Changing a nanobody against a LexA family protein

The target is a LexA family protein from Xanthomonadaceae: MATFFAQADTGTSMVGFGIRPGDTLIVDRSRTPRSGDIVMVNWEGGFTVKKLVQRRGRFELHSSAEDIPPIIVPPDIELDVWGVVTWSFTRHA

The starting nanobody, numbered sequentially like the target: EVQLVESGGGLVQPGGSLRLSCTTSTSVSRILANGWYRQAPGKQRELVASIASDGSTEYADSMKGRFTISRDNARNTVFLEMNNLTTEDTAVYYCNAFVLTPNGRLRSYWGQGTQVTVSS

Predicted structure:
Amino acid sequence: MATFFAQADTGTSMVGFGIRPGDTLIVDRSRTPRSGDIVMVNWEGGFTVKKLVQRRGRFELHSSAEDIPPIIVPPDIELDVWGVVTWSFTRHA
Amino acid sequence: EVQLVESGGGLVQPGGSLRLSCTTSTSVSRILANGWYRQAPGKQRELVASIASDGSTEYADSMKGRFTISRDNARNTVFLEMNNLTTEDTAVYYCNAFVLTPNGRLRSYWGQGTQVTVSS
């Protein structure tokens, strides 16, 4: 099993997808990412959490914030998806 | 490296049919999905149809049941059957693939395109 724990460092950008600041994430590195998955991805030298979308013949990385445009992955870039987020947990205390 | 090779384009009369093929040349990358897009002169490239590795399909509304996408997984070949063609279908048709590379990364590829011309 390739299951890992990570802390969300997303601010409010992923709240519309159910991920709140500081959530504990369960990340599965054995899963092949599919369109619609929430993924931990290495982008521009850092890891971030985004929704992976296959659209208009390209991969896109989406946040849930309407005022943040999606990242359009150029065809010449090999996108490094570290793992698929399968669960998130919000601590209330 | 992945290359996509389209074939089957050409000149056809209105009401005619064509079958486009696109073969993805890879022995090590895993095909996650394929698509056909088209671009007419002066217009934006638009989705025609797509098919995922699980067989699920999507069609642009404007195809009105005239086009069918299918895939031969054994040959890494995707097809577009085009029926009842009109002059509005004249465009360059592009094959697209989404892949998982052997080092675990995701990438998309486009073919060079094949011309379809519907003219009387």

Every structure and binding outcome here is computed, with no affinity measurement behind it.

Step 1. In the binder's CDR3, Phe98 rests against target Gln54, Gly57, Arg58 and Phe59, Leu100 grazes Thr32, and Ser108 hydrogen-bonds to the Gly57 backbone. Does the binder bind better with F98L+L100F+S108T?

Prediction: No, much worse. No reliable pose emerges, so the start remains the working design. Losing the ring at 98 may matter, but the changes cannot be separated.

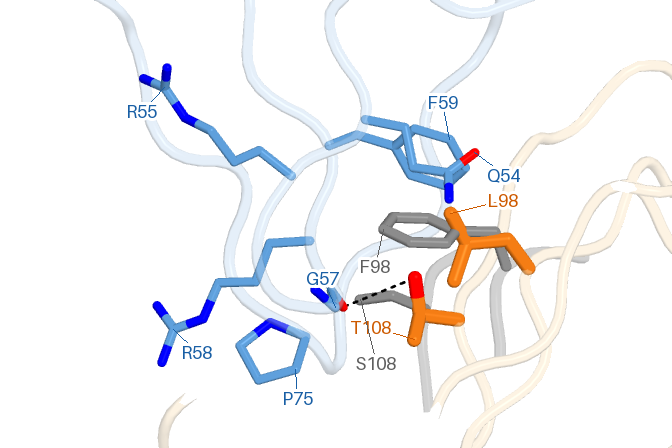
F98L and S108T near target Gly57 and Phe59, with old side chains gray, new ones orange and target residues blue. Dashes in these pictures mark polar contacts in a single prediction; a bond that most other predictions lack is treated as absent in the text.

Step 2. Binder Leu100 and Asn103 skim target Thr32 and Glu78, respectively; Arg107 hydrogen-bonds to the Pro75 backbone and lies along Asp76 to Glu78. Up, down or flat: how does L100F+N103H+R107F affect binding?

Prediction: Down, sharply, with no dependable pose. Phenylalanine at 107 may suit that acidic loop poorly.

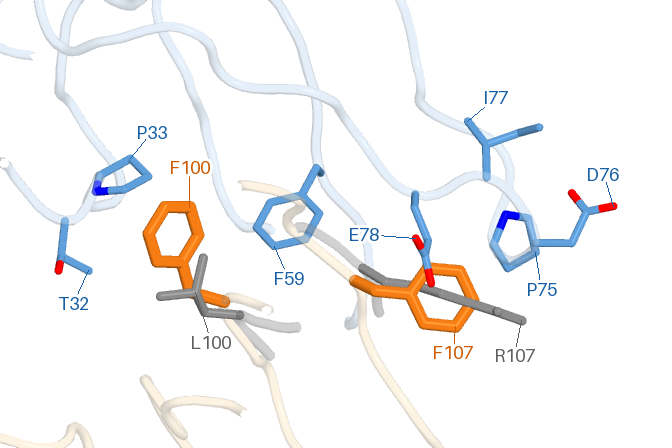
R107F and L100F with target Thr32 and Pro75 to Glu78.

Step 3. Binder Arg30 hydrogen-bonds to target Thr32, and Ser108 to Gly57. Leu106 nestles among target Pro33, Leu52, Phe59, Leu79 and Val81, pairing backbones with Leu79. Would swapping the working design for R30L+L106N+S108T improve our hit?

Prediction: No, a large setback. The placement becomes uncertain, plausibly because polar asparagine fits that hydrophobic patch badly.

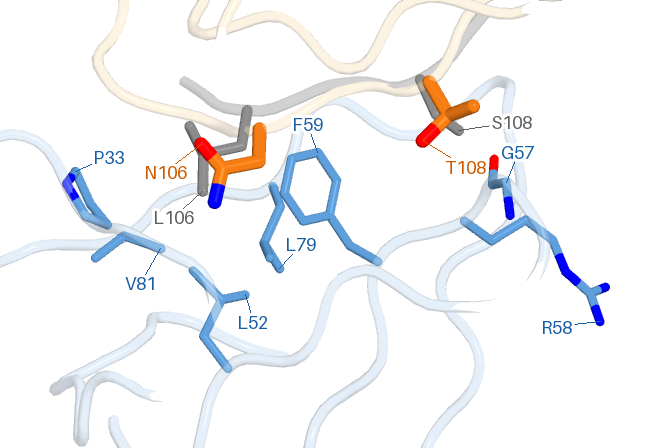
L106N and S108T laid onto the earlier pose, near target Phe59 and Leu79.

Step 4. Binder Asn96 hydrogen-bonds to the target's Gly57 backbone, while Phe98 and Leu106 both touch Phe59. How does predicted affinity change with N96R+F98H+L106F?

Prediction: It falls steeply, and no convincing complex forms. Larger residues at 96 and 106 could crowd the interface.

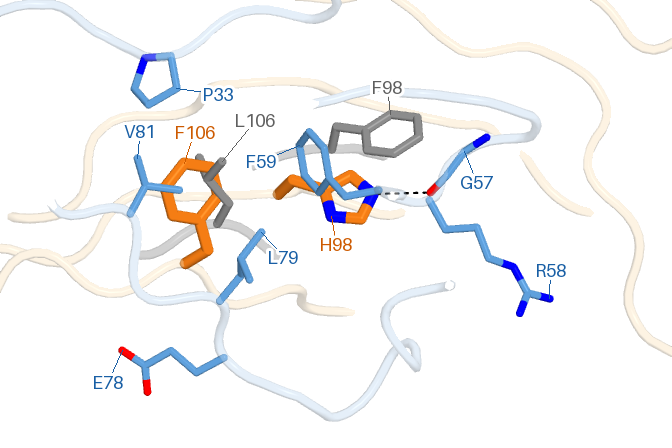
L106F and F98H around target Phe59 and Leu79.

Step 5. Binder Asn103 brushes target Glu78, Arg105 forms a salt bridge with Asp80, and Ser108 bonds to Gly57. Is binding better with N103S+R105Y+S108Y?

Prediction: No, much worse. With no trustworthy pose the cause is open, though tyrosine may be too bulky at 108.

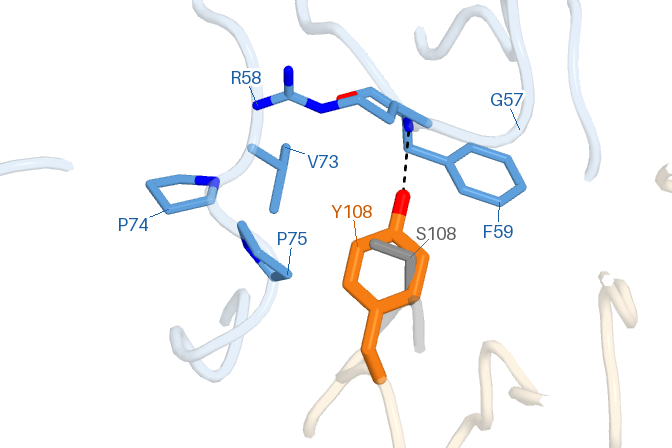
S108Y near target Gly57 and Pro75.

Step 6. Binder Phe98 lies on target Phe59, Arg105 pairs with Asp80, and Leu106 fills the hydrophobic patch. Does F98Y+R105L+L106D send binding up, down or nowhere?

Prediction: Far down, without a settled pose. Burying aspartate's charge among nonpolar side chains is a likely cost.

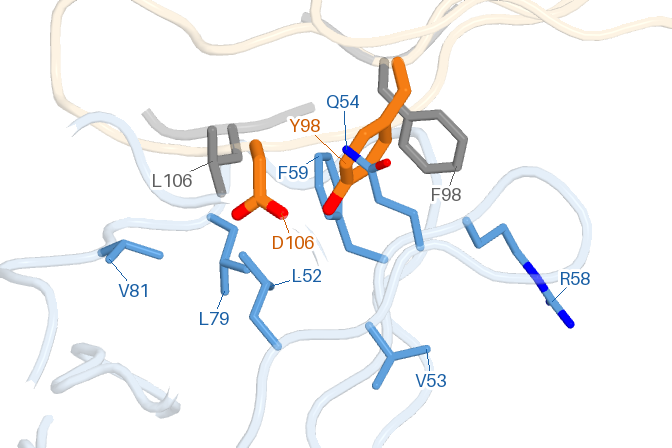
L106D and F98Y laid onto the earlier pose, near target Leu52 and Phe59.

Step 7. Binder Arg30, Phe98 and Arg105 meet target Thr32, Phe59 and Asp80, respectively. Would R30L+F98Q+R105Y improve on the working design?

Prediction: No, a major setback, and the pose is unresolved. Glutamine may be a poor substitute for the ring at 98. The starting sequence stays.

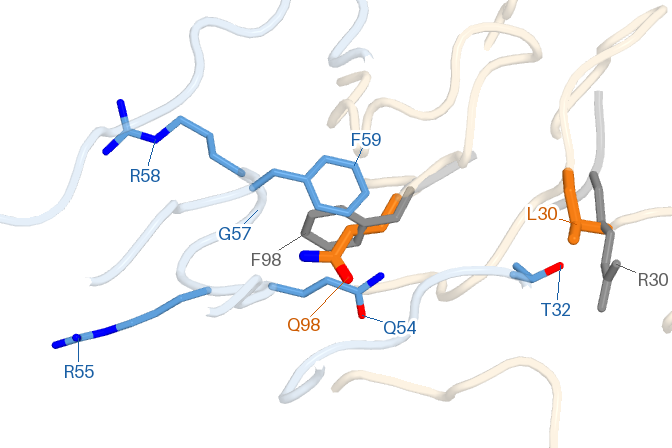
F98Q and R30L laid onto the earlier pose, near target Phe59 and Thr32.

Step 8. Binder Ile31 has no steady target contact, while Leu100 and Gly104 only graze target Thr32 and Val81, respectively. What happens to predicted affinity with I31L+L100Y+G104R?

Prediction: It rises, and this becomes the working design. Tyr100 packs against target Thr32, Pro33 and Val81 and hydrogen-bonds to the Val81 backbone. Arg104 pairs backbones with Val81 and, despite the like charge, lies against target Arg29 and bonds to its backbone. Leu31 makes no lasting contact.

The pose shifts: binder Leu32 reaches target Thr32 and Phe59, Leu47 replaces Tyr37 against Arg56, and Asn96 leaves Gly57. The new anchoring around Val81 probably helps, though no single change can claim the gain.

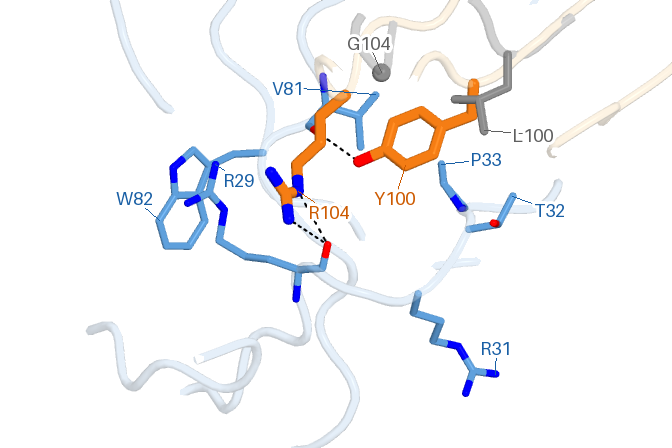
G104R and L100Y with target Arg29, Thr32, Pro33 and Val81.

Step 9. Binder Leu106 now touches target Leu52, Phe59, Leu79 and Val81, still pairing backbones with Leu79. Does the binder bind better with L106I?

Prediction: Yes, much better, and the change is kept. Ile106 has the same partners; elsewhere, binder Ser29 gains a backbone hydrogen bond to target Arg34 and Leu32 leaves Thr32. These contacts hardly explain so large a gain. Isoleucine's branched shape may fit more snugly or favor the extended backbone that pairs with Leu79.

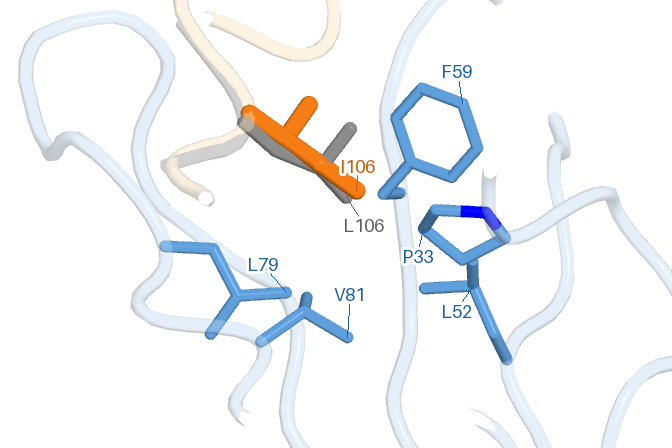
L106I among target Leu52, Phe59, Leu79 and Val81.

Step 10. Binder Leu32, in CDR1, leans on target Phe59. Up, down or flat with L32Q?

Prediction: Down, so leucine stays. Gln32 still reaches Phe59, but binder Ile106 loses touch with target Leu52. A polar amide probably seals this hydrophobic patch less well.

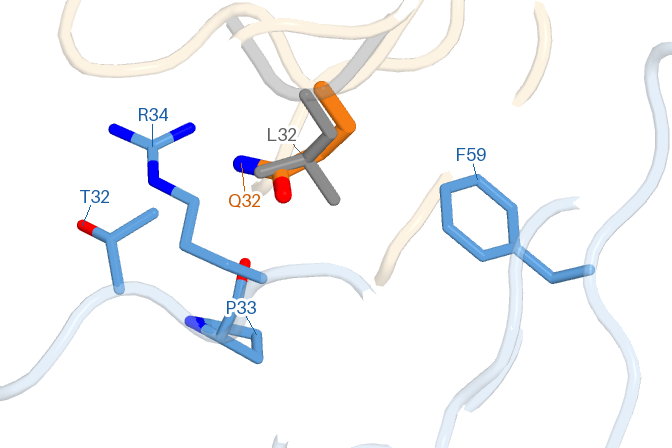
L32Q beside target Phe59 and Arg34.

Step 11. Binder Arg104 lies against target Arg29 and bonds to the backbones of Arg29 and Val81. Would swapping in R104K improve our hit?

Prediction: No, a lateral move, and arginine stays. Lys104 keeps both hydrogen bonds but loses the packing and close like charge at Arg29. Those losses may offset each other, or simply matter little.

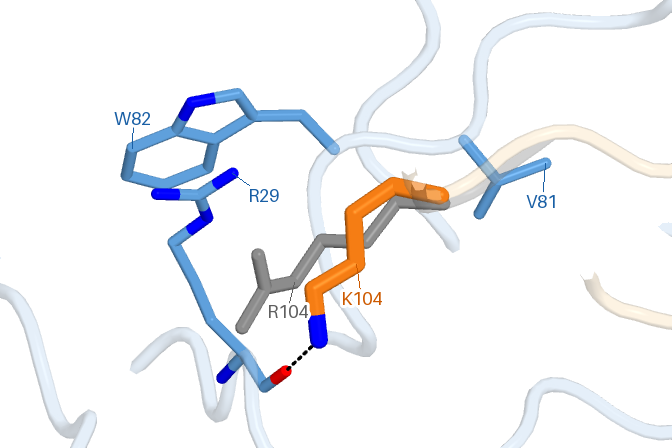
R104K with target Arg29 and Val81.

Step 12. Binder Arg30 now lacks a steady partner, Leu31 makes a backbone hydrogen bond with target Arg34, and Leu32 touches Phe59. How does predicted affinity respond to R30K+L31E+L32G?

Prediction: It falls heavily, leaving no credible pose. Glycine removes the side chain that met Phe59 and may loosen CDR1, though the other changes could contribute.

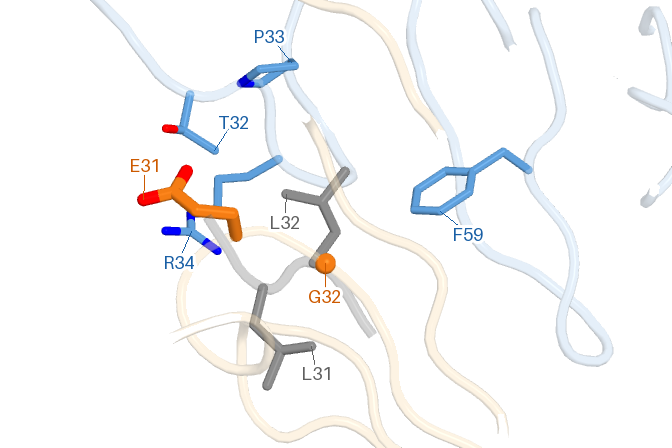
L32G and L31E laid onto the earlier pose, near target Arg34 and Phe59.

Step 13. Binder Val99 makes no lasting contact with the target. Is binding better with V99I?

Prediction: No, about the same. Ile99 is equally uninvolved, which probably explains the result, and valine stays.

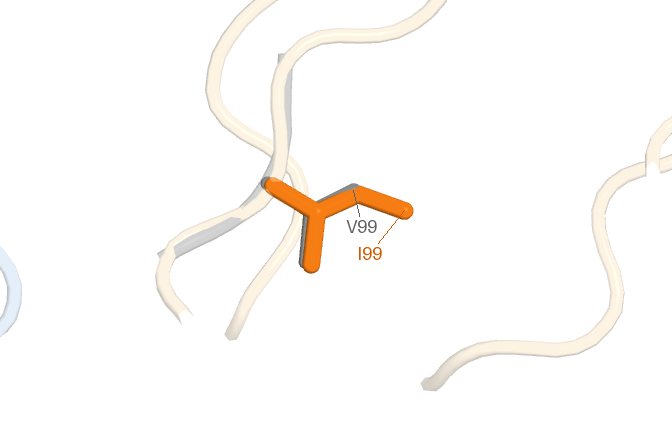
V99I, with no target residue close enough to draw.

Step 14. Binder Ser29 makes backbone hydrogen bonds with target Thr32 and Arg34, Ser53 in CDR2 grazes Arg34, and Ser108 now bonds to the Pro75 backbone. Up, down or flat with S29P+S53W+S108A?

Prediction: Up, and all three are carried forward. Trp53 packs against target Arg34, while Pro29 loses steady contact and Ala108 only brushes Pro75. An aromatic face against arginine could outweigh the lost bonds, and proline might stiffen CDR1, but neither is tested alone.

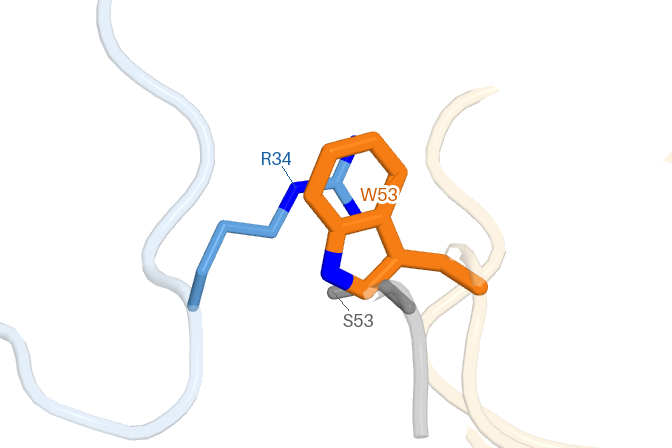
S53W beside target Arg34.

Step 15. Binder Leu31 bonds through its backbone to target Arg34, Glu58 touches Arg55 and bonds to the Arg56 backbone, and Arg105 meets Glu78 and Asp80. Would L31E+E58G+R105G improve on the working design?

Prediction: No, a large setback. Glu31 keeps its bond, but Gly58 loses contact, Gly105 only skims target Leu79 to Val81, and binder Arg104 lets go of Arg29. The glycines probably cost both packing and loop rigidity.

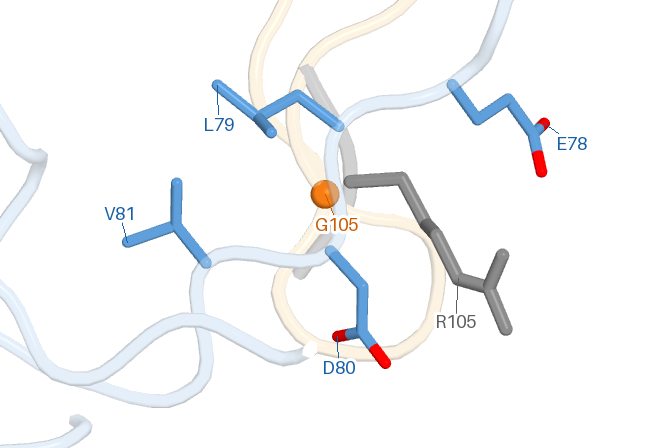
R105G along target Glu78 to Val81.

Step 16. Binder Trp53 rests on target Arg34, Arg104 on Arg29, and Ile106 in the hydrophobic patch. What does W53Y+R104D+I106F do to predicted affinity?

Prediction: It falls sharply, although the contacts look reasonable. Tyr53 still meets target Arg34, Asp104 trades its backbone bond and packing at Arg29 for a salt bridge, and Phe106 additionally reaches Pro33. Binder Leu32 loses contact with Arg34. Phenylalanine may be too large at 106, as step 4 also suggests, but the blame cannot be assigned.

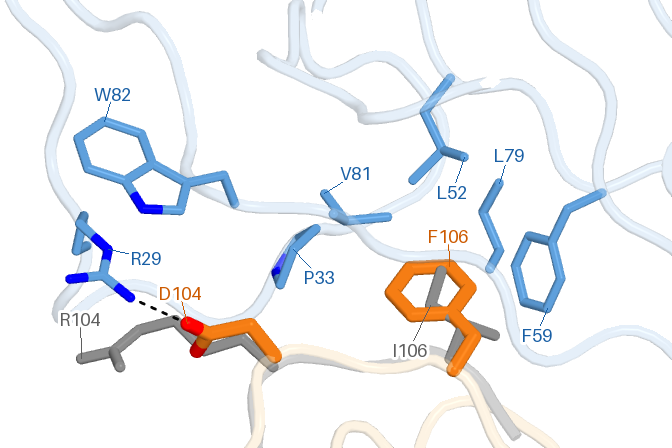
I106F and R104D with target Phe59, Val81 and Arg29.

Step 17. Binder Arg105 packs along target Glu78 and Asp80, forming a salt bridge with the latter. Does the binder bind better with R105F?

Prediction: No, about the same, so arginine stays. Phe105 covers target Glu78, Leu79 and Asp80, suggesting that packing can replace the salt bridge. Losing that bridge alone is therefore unlikely to explain steps 5 to 7 or 15.

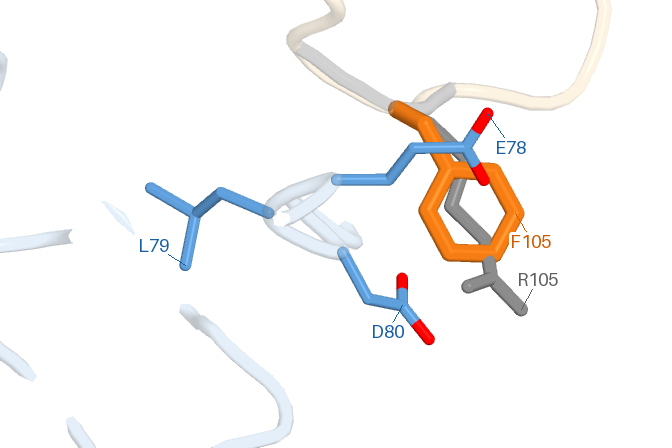
R105F against target Glu78, Leu79 and Asp80.

The best design comes from step 14 and carries S29P+I31L+S53W+L100Y+G104R+L106I+S108A. It is predicted to bind far better than the start, with a confidently modelled interface: EVQLVESGGGLVQPGGSLRLSCTTSTSVPRLLANGWYRQAPGKQRELVASIAWDGSTEYADSMKGRFTISRDNARNTVFLEMNNLTTEDTAVYYCNAFVYTPNRRIRAYWGQGTQVTVSS

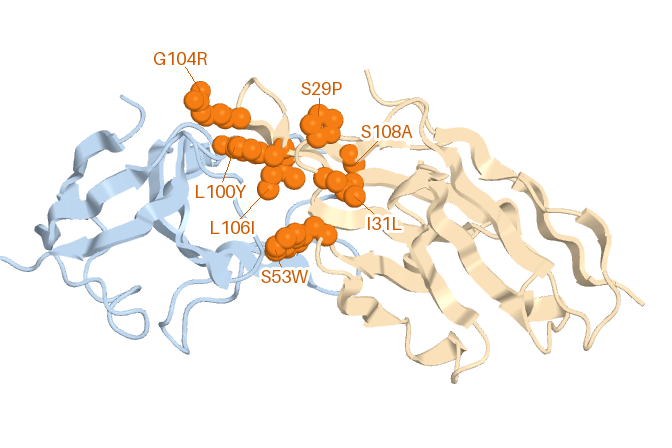
The final complex, with the target pale blue, the binder pale orange and side chains that differ from the start as orange spheres.

The predictions favor a binder whose CDR3 pairs backbones with target Leu79 and Val81 and covers the hydrophobic patch they form with Leu52 and Phe59. The clearest preferences are isoleucine at binder position 106 and leucine over glutamine at 32. Phe98 also meets target Phe59 and seems worth keeping, although it is never replaced alone.

Around that core, the favored design places Tyr100 against target Thr32, Pro33 and Val81, Trp53 against Arg34, Glu58 by Arg55 and Arg56, and Arg107 in a salt bridge with Glu78. Binder position 104 accepts arginine or lysine, 105 accepts arginine or phenylalanine, and the improved designs keep 108 small.

The predictions argue against polar, charged or aromatic residues at binder position 106, and against glycine in place of contacting side chains at 32, 58 and 105. These warnings come from combined changes and are correspondingly less certain.